The binder covers a patch of helices, strands and loops on a DUF1194 domain-containing protein from Hyphomicrobiales, where hydrophobic side chains lie beside charged ones.

Target sequence: MSRLKSFTVSACLLAGQIWPATAANPPEVDAAIVFAVDSSTSIDPVRADRQRLGHAEALRSREVVAAIKQGRAGCIAVTYFEWASVGSLRTVLPWRLVCNEAQANAAAEAIEQYGDTGRGRSRGGRTSISFAIDAASLSLRAWEGKAAKTVIDVSVNGTNNDGLPVEVSRRQALAEGHVINAIALDRSEEGVTHDLPGYLHAAVIGGPGAFVAVSKDPADYVRALRRKLVVEISGLDWPADAATSIYVR

The starting minibinder, 65 residues long: MTLEELLDKVEEKVEEHEDDLYEILDEVVDDIMGHPDVEVAEEDEEDVFNTLKRLLKNFKIALER

Predicted starting complex, target first:
């Protein structure tokens, strides 16, 4: 039997059509956002679920979708990767346009289904924020589109302990015009990192309106990330004292 | 070329030049950027060059630990 199944009625109909115009110009978006999500050893399954499910829920939320649609272009571009030690990177969501609820839901589903669960990881993961920032900068340069702003969103529960100092990567990312924002997965009283929000504020974030969001529990994480995304997408300036947006618990 | 494939090339170069990387760093970056699958817009070349240079250093430090 020949490979007639490759000529299914559906496939033949598609093959017989002249494709209408493919977008000739690169997409223009209000923001291009890299989600750089910590998958180091200290991210246990509870924290992995918080990050993965929280990003998915925030991205498809009514508030974030409304903010996207109200922008000048009415779209954003997003990508989502997980990082740990230098060289440890896994792309969960390649660059996708998000202009409406269906696209937001599709992106959120991919993050939920393919994101880190804190189980089955390869051996030992350190925390190289410098590597994460450099990888995000390359991803933004490789993305074939035009964005009114470019954002590196770091979700992390510890300080940089692998590779180059964060400042060398941070300085270059800022020089390239990116904004670096962060969400602190844990508070300092949990004993992983003394004053993680203070560290992120001093060493990691940068650019116009940069801020650190703080999470204590799953509900706070989703709420903080949702608010963070709305600010990033809407073009509102979060005050220079981004510490006022930090939830201290 | 994916981000992961580019990062693999960076790691390969660090391993190949384990003893002399810092001496020939610019040449190693040029070799990576000269690869036919690495497509960089002219206006982005300097920023990509500088970021690859940092990534090479980052990988080198990680291998030495």
């Amino acid at each position: 039997m020949s490979r007639l199944k490759s000529f299914t009625v559906s496939a033949c109909l598609l093959a017989g059509q002249i494709w209408p115009a493919t977008a000739a110009n690169p997409p223009e978006v209000d923001a291009a956002i890299v989600f750089a999500v910590d998958s180091s050893t200290s991210i246990d399954p509870v924290r992995a679920d918080r990050q993965r499910l929280g990003h998915a829920e925030a991205l498809r939320s009514r508030e974030v979708v409304a903010a996207i649609k109200q922008g000048r272009a009415g779209c954003i571009a997003v990508t989502y990767f997980e990082w740990a030690s230098v060289g440890s990177l896994r792309t969960v969501l390649p660059w996708r346009l998000v202009c409406n609820e269906a696209q937001a839901n599709a992106a959120a589903e991919a993050i939920e289904q393919y994101g880190d669960t804190g189980r089955g990881r390869s051996r030992g993961g350190r925390t190289s924020i410098s590597f994460a920032i450099d990888a995000a900068s390359l991803s933004l340069r490789a993305w074939e589109g035009k964005a009114a702003k470019t954002v590196i969103d770091v979700s992390v529960n510890g300080t940089n302990n692998d590779g180059l100092p964060v400042e060398v990567s941070r300085r270059q990312a800022l020089a390239e015009g990116h904004v670096i924002n962060a969400i602190a997965l844990d508070r300092s009283e949990e004993g992983v990192t003394h004053d993680l929000p203070g560290y992120l504020h001093a060493a990691v974030i940068g650019g116009p309106g940069a801020f650190v969001a703080v999470s204590k529990d799953p509900a706070d994480y989703v709420r903080a990330l949702r608010r963070k995304l709305v600010v990033e997408i809407s073009g509102l300036d979060w005050p220079a004292d981004a510490a006022t947006s930090i939830y201290v618990r | 070329m994916t981000l992961e494939e580019l990062l693999d090339k960076v790691e390969e170069k660090v391993e190949e030049h384990e003893d002399d990387l810092y001496e020939i760093l610019d040449e190693v970056v040029d070799d990576i950027m000269g690869h036919p699958d690495v497509e960089v817009a002219e206006e982005d070349e300097e920023d990509v060059f500088n970021t690859l240079k940092r990534l090479l250093k980052n990988f080198k430090i990680a291998l030495e630990r």

Binder helices 1 and 3 meet the target's hydrophobic V86, L89, F131, L138 and L164, and helix 3 also reaches its charged D134, R141 and E176. All structures and effects on binding here are a prediction model's presumably reasonable guesses, not measurements. Mutated positions always belong to the binder.

## Mutant 1

Problem: In helix 3, D47 forms a salt bridge with target R141, and F59 rests against target V86, G87 and F131. What follows from D to P at position 47 with F to N at position 59?

Solution: Computed binding goes down sharply, and the binder cannot be placed reliably. Proline probably disrupts the helix and asparagine gives up hydrophobic surface; either could be responsible.

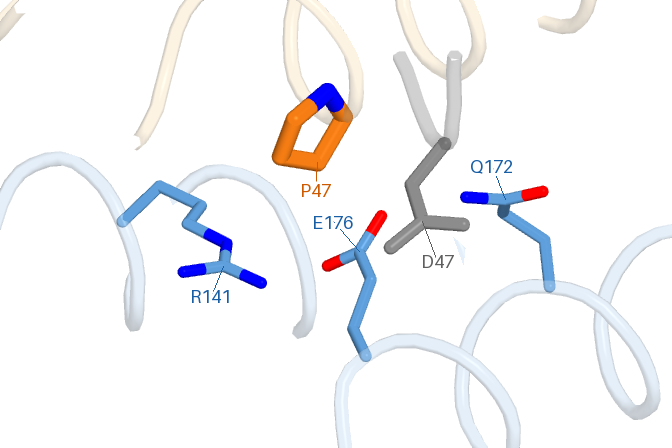
D to P at position 47, with the old side chain gray, the new one orange, and target R141, Q172 and E176 blue. The close-ups each come from a single predicted structure, whose polar contacts are dashed; the text counts only contacts that most of the models share.

## Mutant 2

Problem: D8 in helix 1 has no lasting target contact, while T51 in helix 3 touches target D134 and L138 and hydrogen-bonds to E176. How do D to E at position 8 and T to I at position 51 fare?

Solution: The pair is expected to enhance affinity, and both are carried forward. I51 lies against target S137, L138 and E176, and the binder's N-terminal end gains contacts with target G16 and I18. A more hydrophobic neighbor for L138 is the likely benefit, though neither mutation is tested alone.

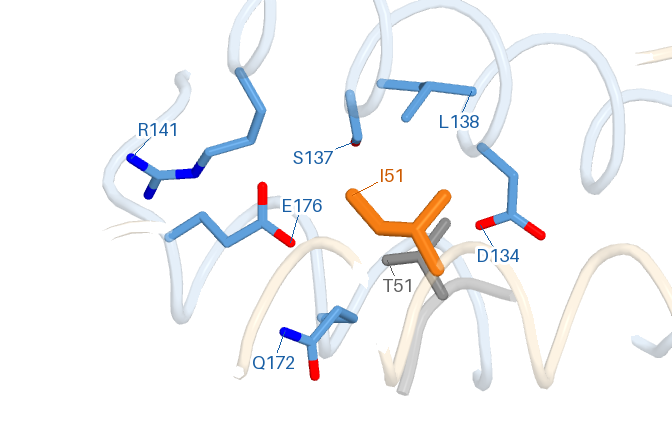
T to I at position 51, among target D134, S137, L138 and E176.

## Mutant 3

Problem: T2, in the N-terminal loop, touches target G16, and I61 in helix 3 meets target G163 and L164. What do T to H at position 2 and I to W at position 61 do?

Solution: This mutant scores below the best design so far. H2 finds no stable partner, W61 trades target L164 for D162, and binder M1 and L6 release target I18. Either larger ring may fit poorly.

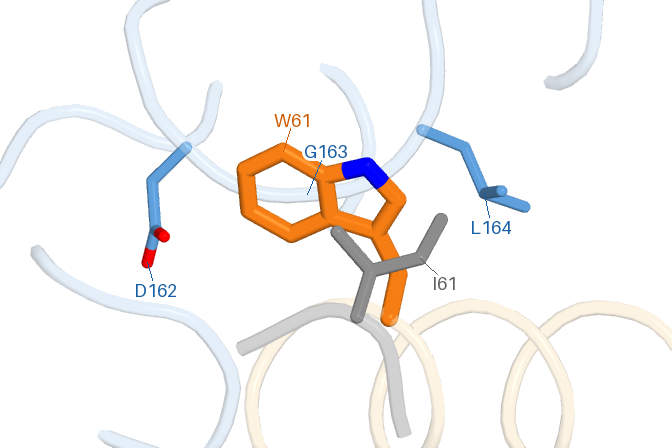
I to W at position 61, beside target D162, G163 and L164.

## Mutant 4

Problem: With T2 still against target G16, what does T to Y at position 2 do alone?

Solution: It makes a poorer predicted binder. Y2 reaches target A142 instead, while binder L6 loses target I18 and binder V38 and V40 lose target W19. The small threonine seems to accommodate this target loop better.

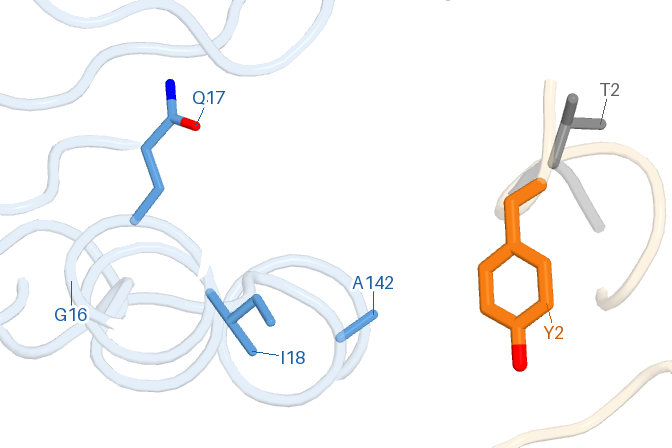
T to Y at position 2, with target G16, Q17, I18 and A142.

## Mutant 5

Problem: L7 in helix 1 sits against target L89 and F131, and F59 against target V86 and G87. What happens with L to Q at position 7 and F to Y at position 59?

Solution: The mutant is predicted to bind far worse, with no dependable bound arrangement. Both mutations bring polar groups to a hydrophobic surface, where shedding their water may be costly.

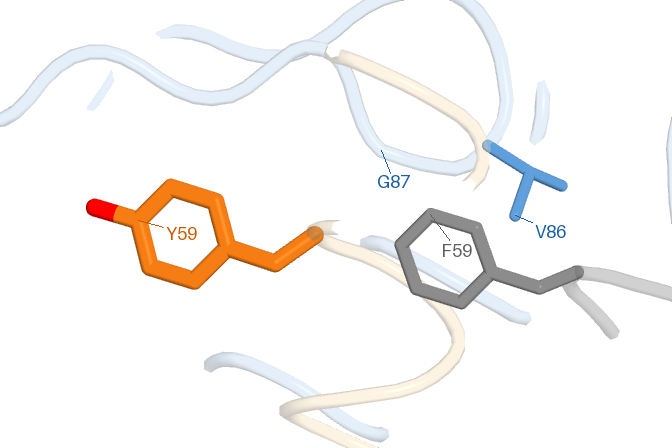
F to Y at position 59, overlaid on the earlier design's pose near target V86 and G87.

## Mutant 6

Problem: Binder loop residues T2 and V38 touch target G16 and W19, respectively. What comes of T to Q at position 2 and V to L at position 38?

Solution: Computed binding goes down. Neither new side chain holds a target contact, and binder M1, L6 and V40 lose theirs with target I18 and W19. This resembles the earlier position 2 mutants, although L38 may contribute.

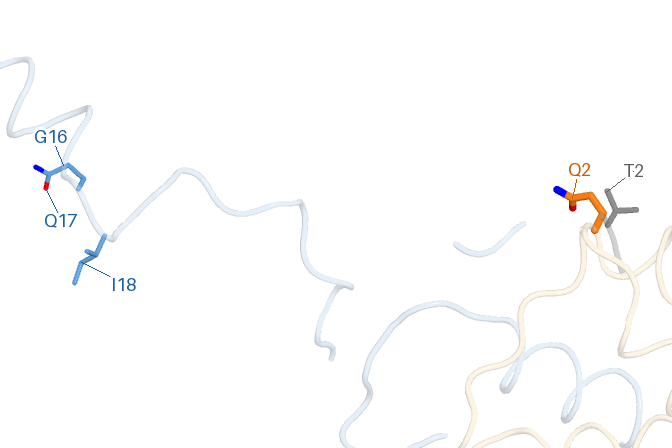
T to Q at position 2, near target G16, Q17 and I18.

## Mutant 7

Problem: E39, in a binder loop, has a backbone hydrogen bond to target W19, and V48 in helix 3 leans on target R141. How do E to M at position 39 and V to A at position 48 fare?

Solution: They are expected to reduce affinity greatly. The binder shifts and loses contacts with target G16 and I18, M39 only grazes target R3, and A48 has no lasting partner. Alanine may be too short to support R141, but its share of the loss is unclear.

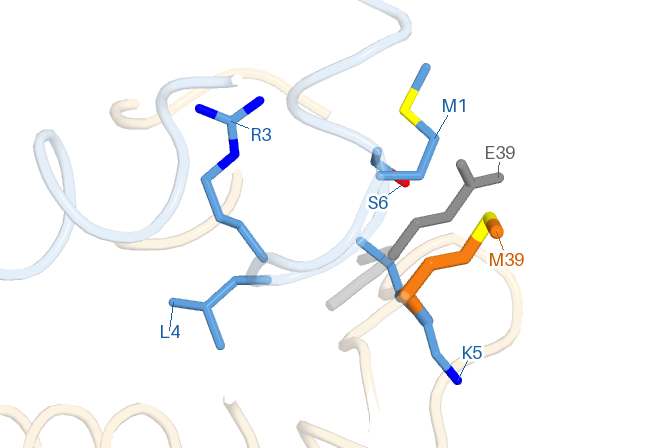
E to M at position 39, with target R3, L4 and K5.

## Mutant 8

Problem: T2 touches target G16, and A62 in helix 3 touches target V86. What about T to W at position 2 with A to Q at position 62?

Solution: The result is a much poorer predicted binder. W2 settles on target L138 and A142, and Q62 hydrogen-bonds to the backbone of target V86, but binder L6 loses target I18 and L138. Tryptophan may displace L6, gaining contacts at the expense of existing ones.

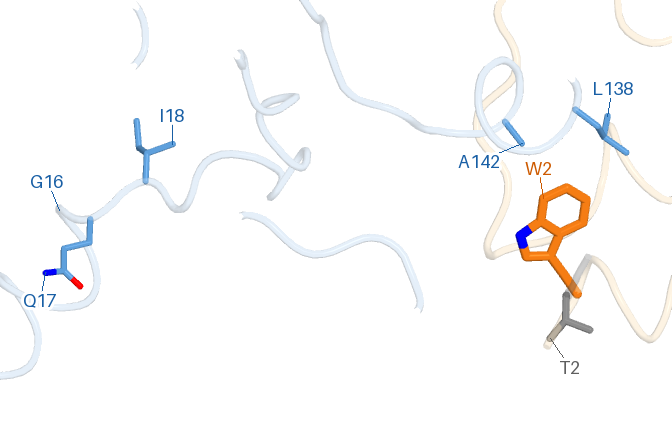
T to W at position 2, with target G16, I18, L138 and A142.

## Mutant 9

Problem: D44 in helix 3 forms a salt bridge with target R141. What is the effect of D to N at position 44?

Solution: Computed binding goes up, and N44 is kept. It stays against target R141 and hydrogen-bonds to its backbone. A neutral side chain may suit this spot because it is easier to strip of water than a carboxylate.

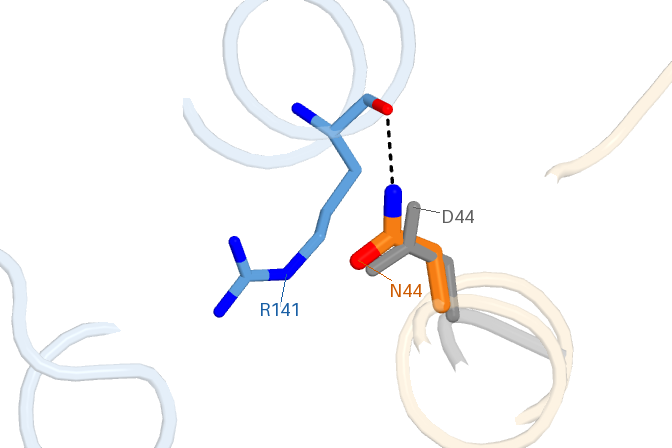
D to N at position 44, beside target R141.

## Mutant 10

Problem: In helix 3, I51 contacts target S137, L138 and E176, while L52 only brushes L138. How do I to R at position 51 and L to F at position 52 fare?

Solution: The mutant scores far below the best design so far, and its placement is uncertain. Arginine could in principle pair with target E176, but its charge probably suits L138 poorly, and phenylalanine may add crowding.

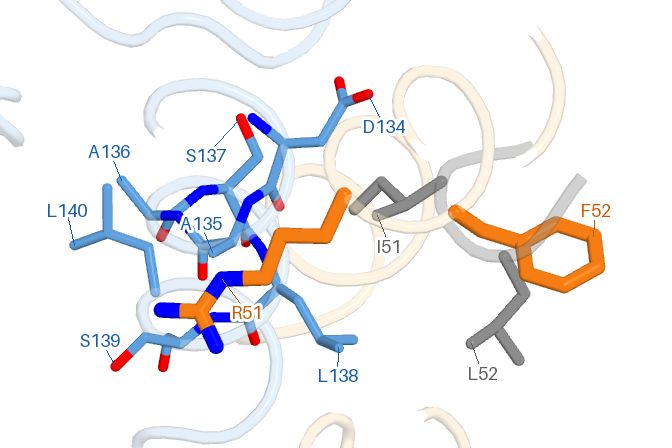
I to R at position 51 and L to F at position 52, overlaid on the earlier design's pose near target D134, S137 and L138.

## Mutant 11

Problem: I51 covers target L138, and F59 covers target V86 and G87. What follows from I to N at position 51 and F to N at position 59?

Solution: A large reduction in affinity is expected, and no trustworthy complex emerges. Small polar amides presumably cannot replace the hydrophobic contacts, though the two effects cannot be separated.

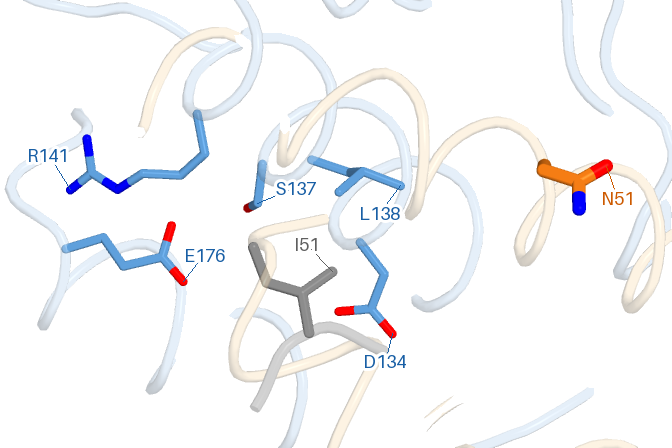
I to N at position 51, overlaid on the earlier design's pose near target S137, L138 and E176.

## Mutant 12

Problem: R54 in helix 3 forms a salt bridge with target D134 and lies along V168 and Q172, while binder A62 meets target V86. What do R to Y at position 54 and A to F at position 62 do?

Solution: Computed binding drops steeply, leaving no reliable view of the contacts. Tyrosine cannot supply the salt bridge, and phenylalanine may not fit where alanine does.

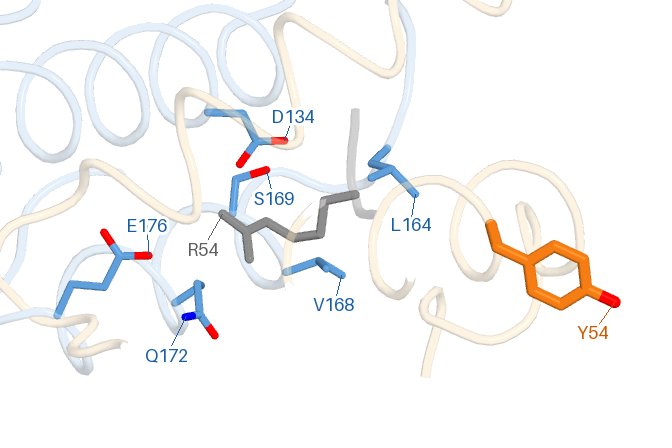
R to Y at position 54, overlaid on the earlier design's pose near target D134, V168 and Q172.

## Mutant 13

Problem: V38 has no stable target contact in the best design so far, and D47 pairs with target R141 but lies near the like-charged E176. What comes of V to F at position 38 and D to K at position 47?

Solution: The mutant is predicted to bind worse. F38 finds no partner, and K47 still touches target R141 and E176. Replacing attraction to R141 with repulsion probably outweighs any relief near E176.

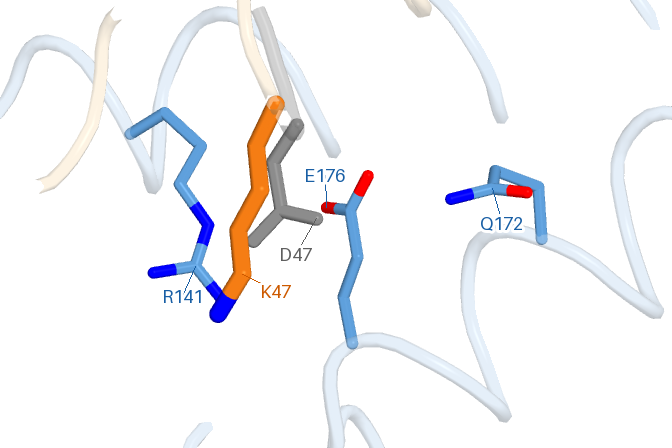
D to K at position 47, with target R141, Q172 and E176.

## Mutant 14

Problem: E11 in helix 1 has no lasting target contact, and N44 hydrogen-bonds to the backbone of target R141. How do E to R at position 11 and N to W at position 44 fare?

Solution: Computed binding is about unchanged, and neither is kept. R11 skims target G87, W44 rests on target R141, and binder R54 gains a salt bridge with target E176. These contacts may offset the lost hydrogen bond.

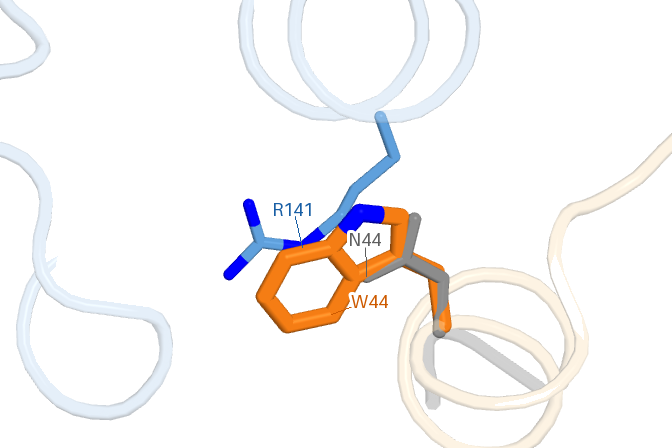
N to W at position 44, beside target R141.

## Mutant 15

Problem: I24 in helix 2 has no stable target contact. N58 in helix 3 touches target V86, G163 and L164, hydrogen-bonding to S130 and the L164 backbone. What happens with I to N at position 24 and N to H at position 58?

Solution: This is a better predicted binder, and both mutations are carried forward. H58 keeps the bond to target L164, hydrogen-bonds to D134 instead of S130, and adds contact with F131. A ring that can also hydrogen-bond plausibly suits this mixed surface, although N24 may contribute.

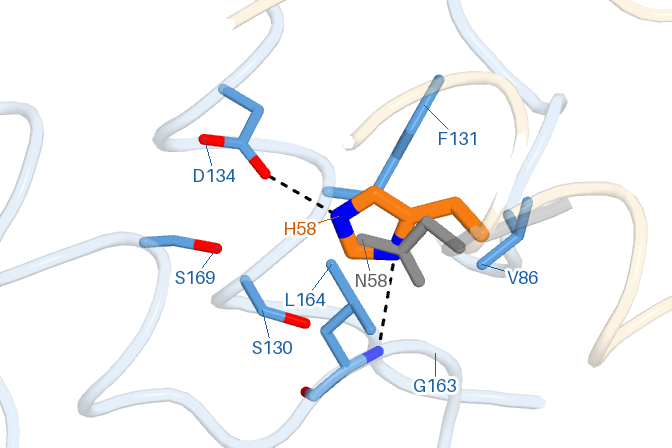
N to H at position 58, among target V86, S130, F131, D134 and L164.

## Mutant 16

Problem: In helix 1, E4 touches target L89 and hydrogen-bonds to T91, while L7 meets target L89 and F131. What do E to I at position 4 and L to P at position 7 do?

Solution: The mutant scores far below the best design so far. The binder shifts, I4 makes only glancing contact with target F7 and T91, and P7 holds none. Isoleucine's side chain cannot hydrogen-bond, and proline probably distorts the helix.

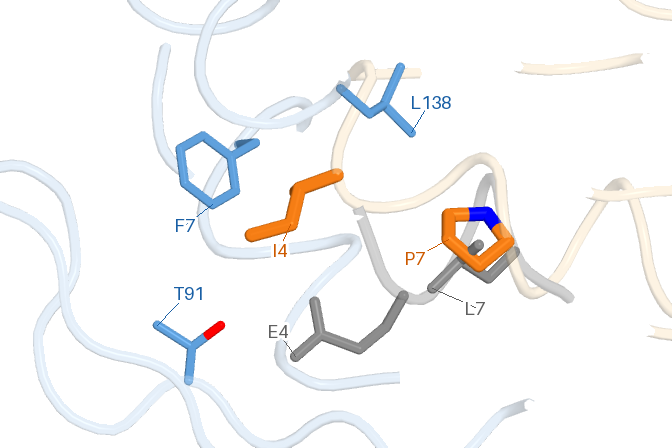
E to I at position 4 and L to P at position 7, with the old binder overlaid on the new pose near target F7, T91 and L138.

## What the predictions favor

The best design overall is mutant 15, predicted to bind far better than the start. It carries D to E at position 8, I to N at position 24, D to N at position 44, T to I at position 51 and N to H at position 58.

Final sequence: MTLEELLEKVEEKVEEHEDDLYENLDEVVDDIMGHPDVEVAEENEEDVFNILKRLLKHFKIALER

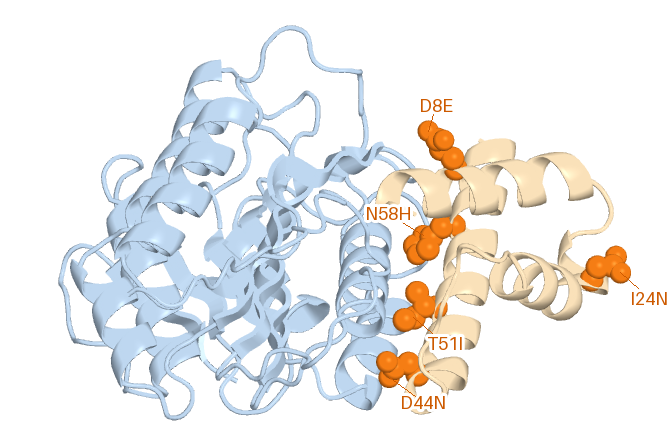
The final complex, with the target pale blue, the binder pale orange and side chains that differ from the start as orange spheres.

The predictions favor a hydrophobic center, with binder L3, L6, L7, I51, L55 and F59 covering target V86, L89, F131 and L138. Beside it, they favor histidine at position 58 and a positive side chain at 54 for target D134, an acid at 47 and a neutral residue at 44 for target R141, and a hydrogen-bonding side chain at 4 for target T91. A small threonine at position 2 appears to help preserve contacts with the target loop around I18.

Most mutations come in pairs, so individual warnings remain inferences. Still, the predictions argue against proline in the contacting helices, polar replacements at positions 7, 51 and 59, charge reversal at 47, and larger side chains at 2 and 62.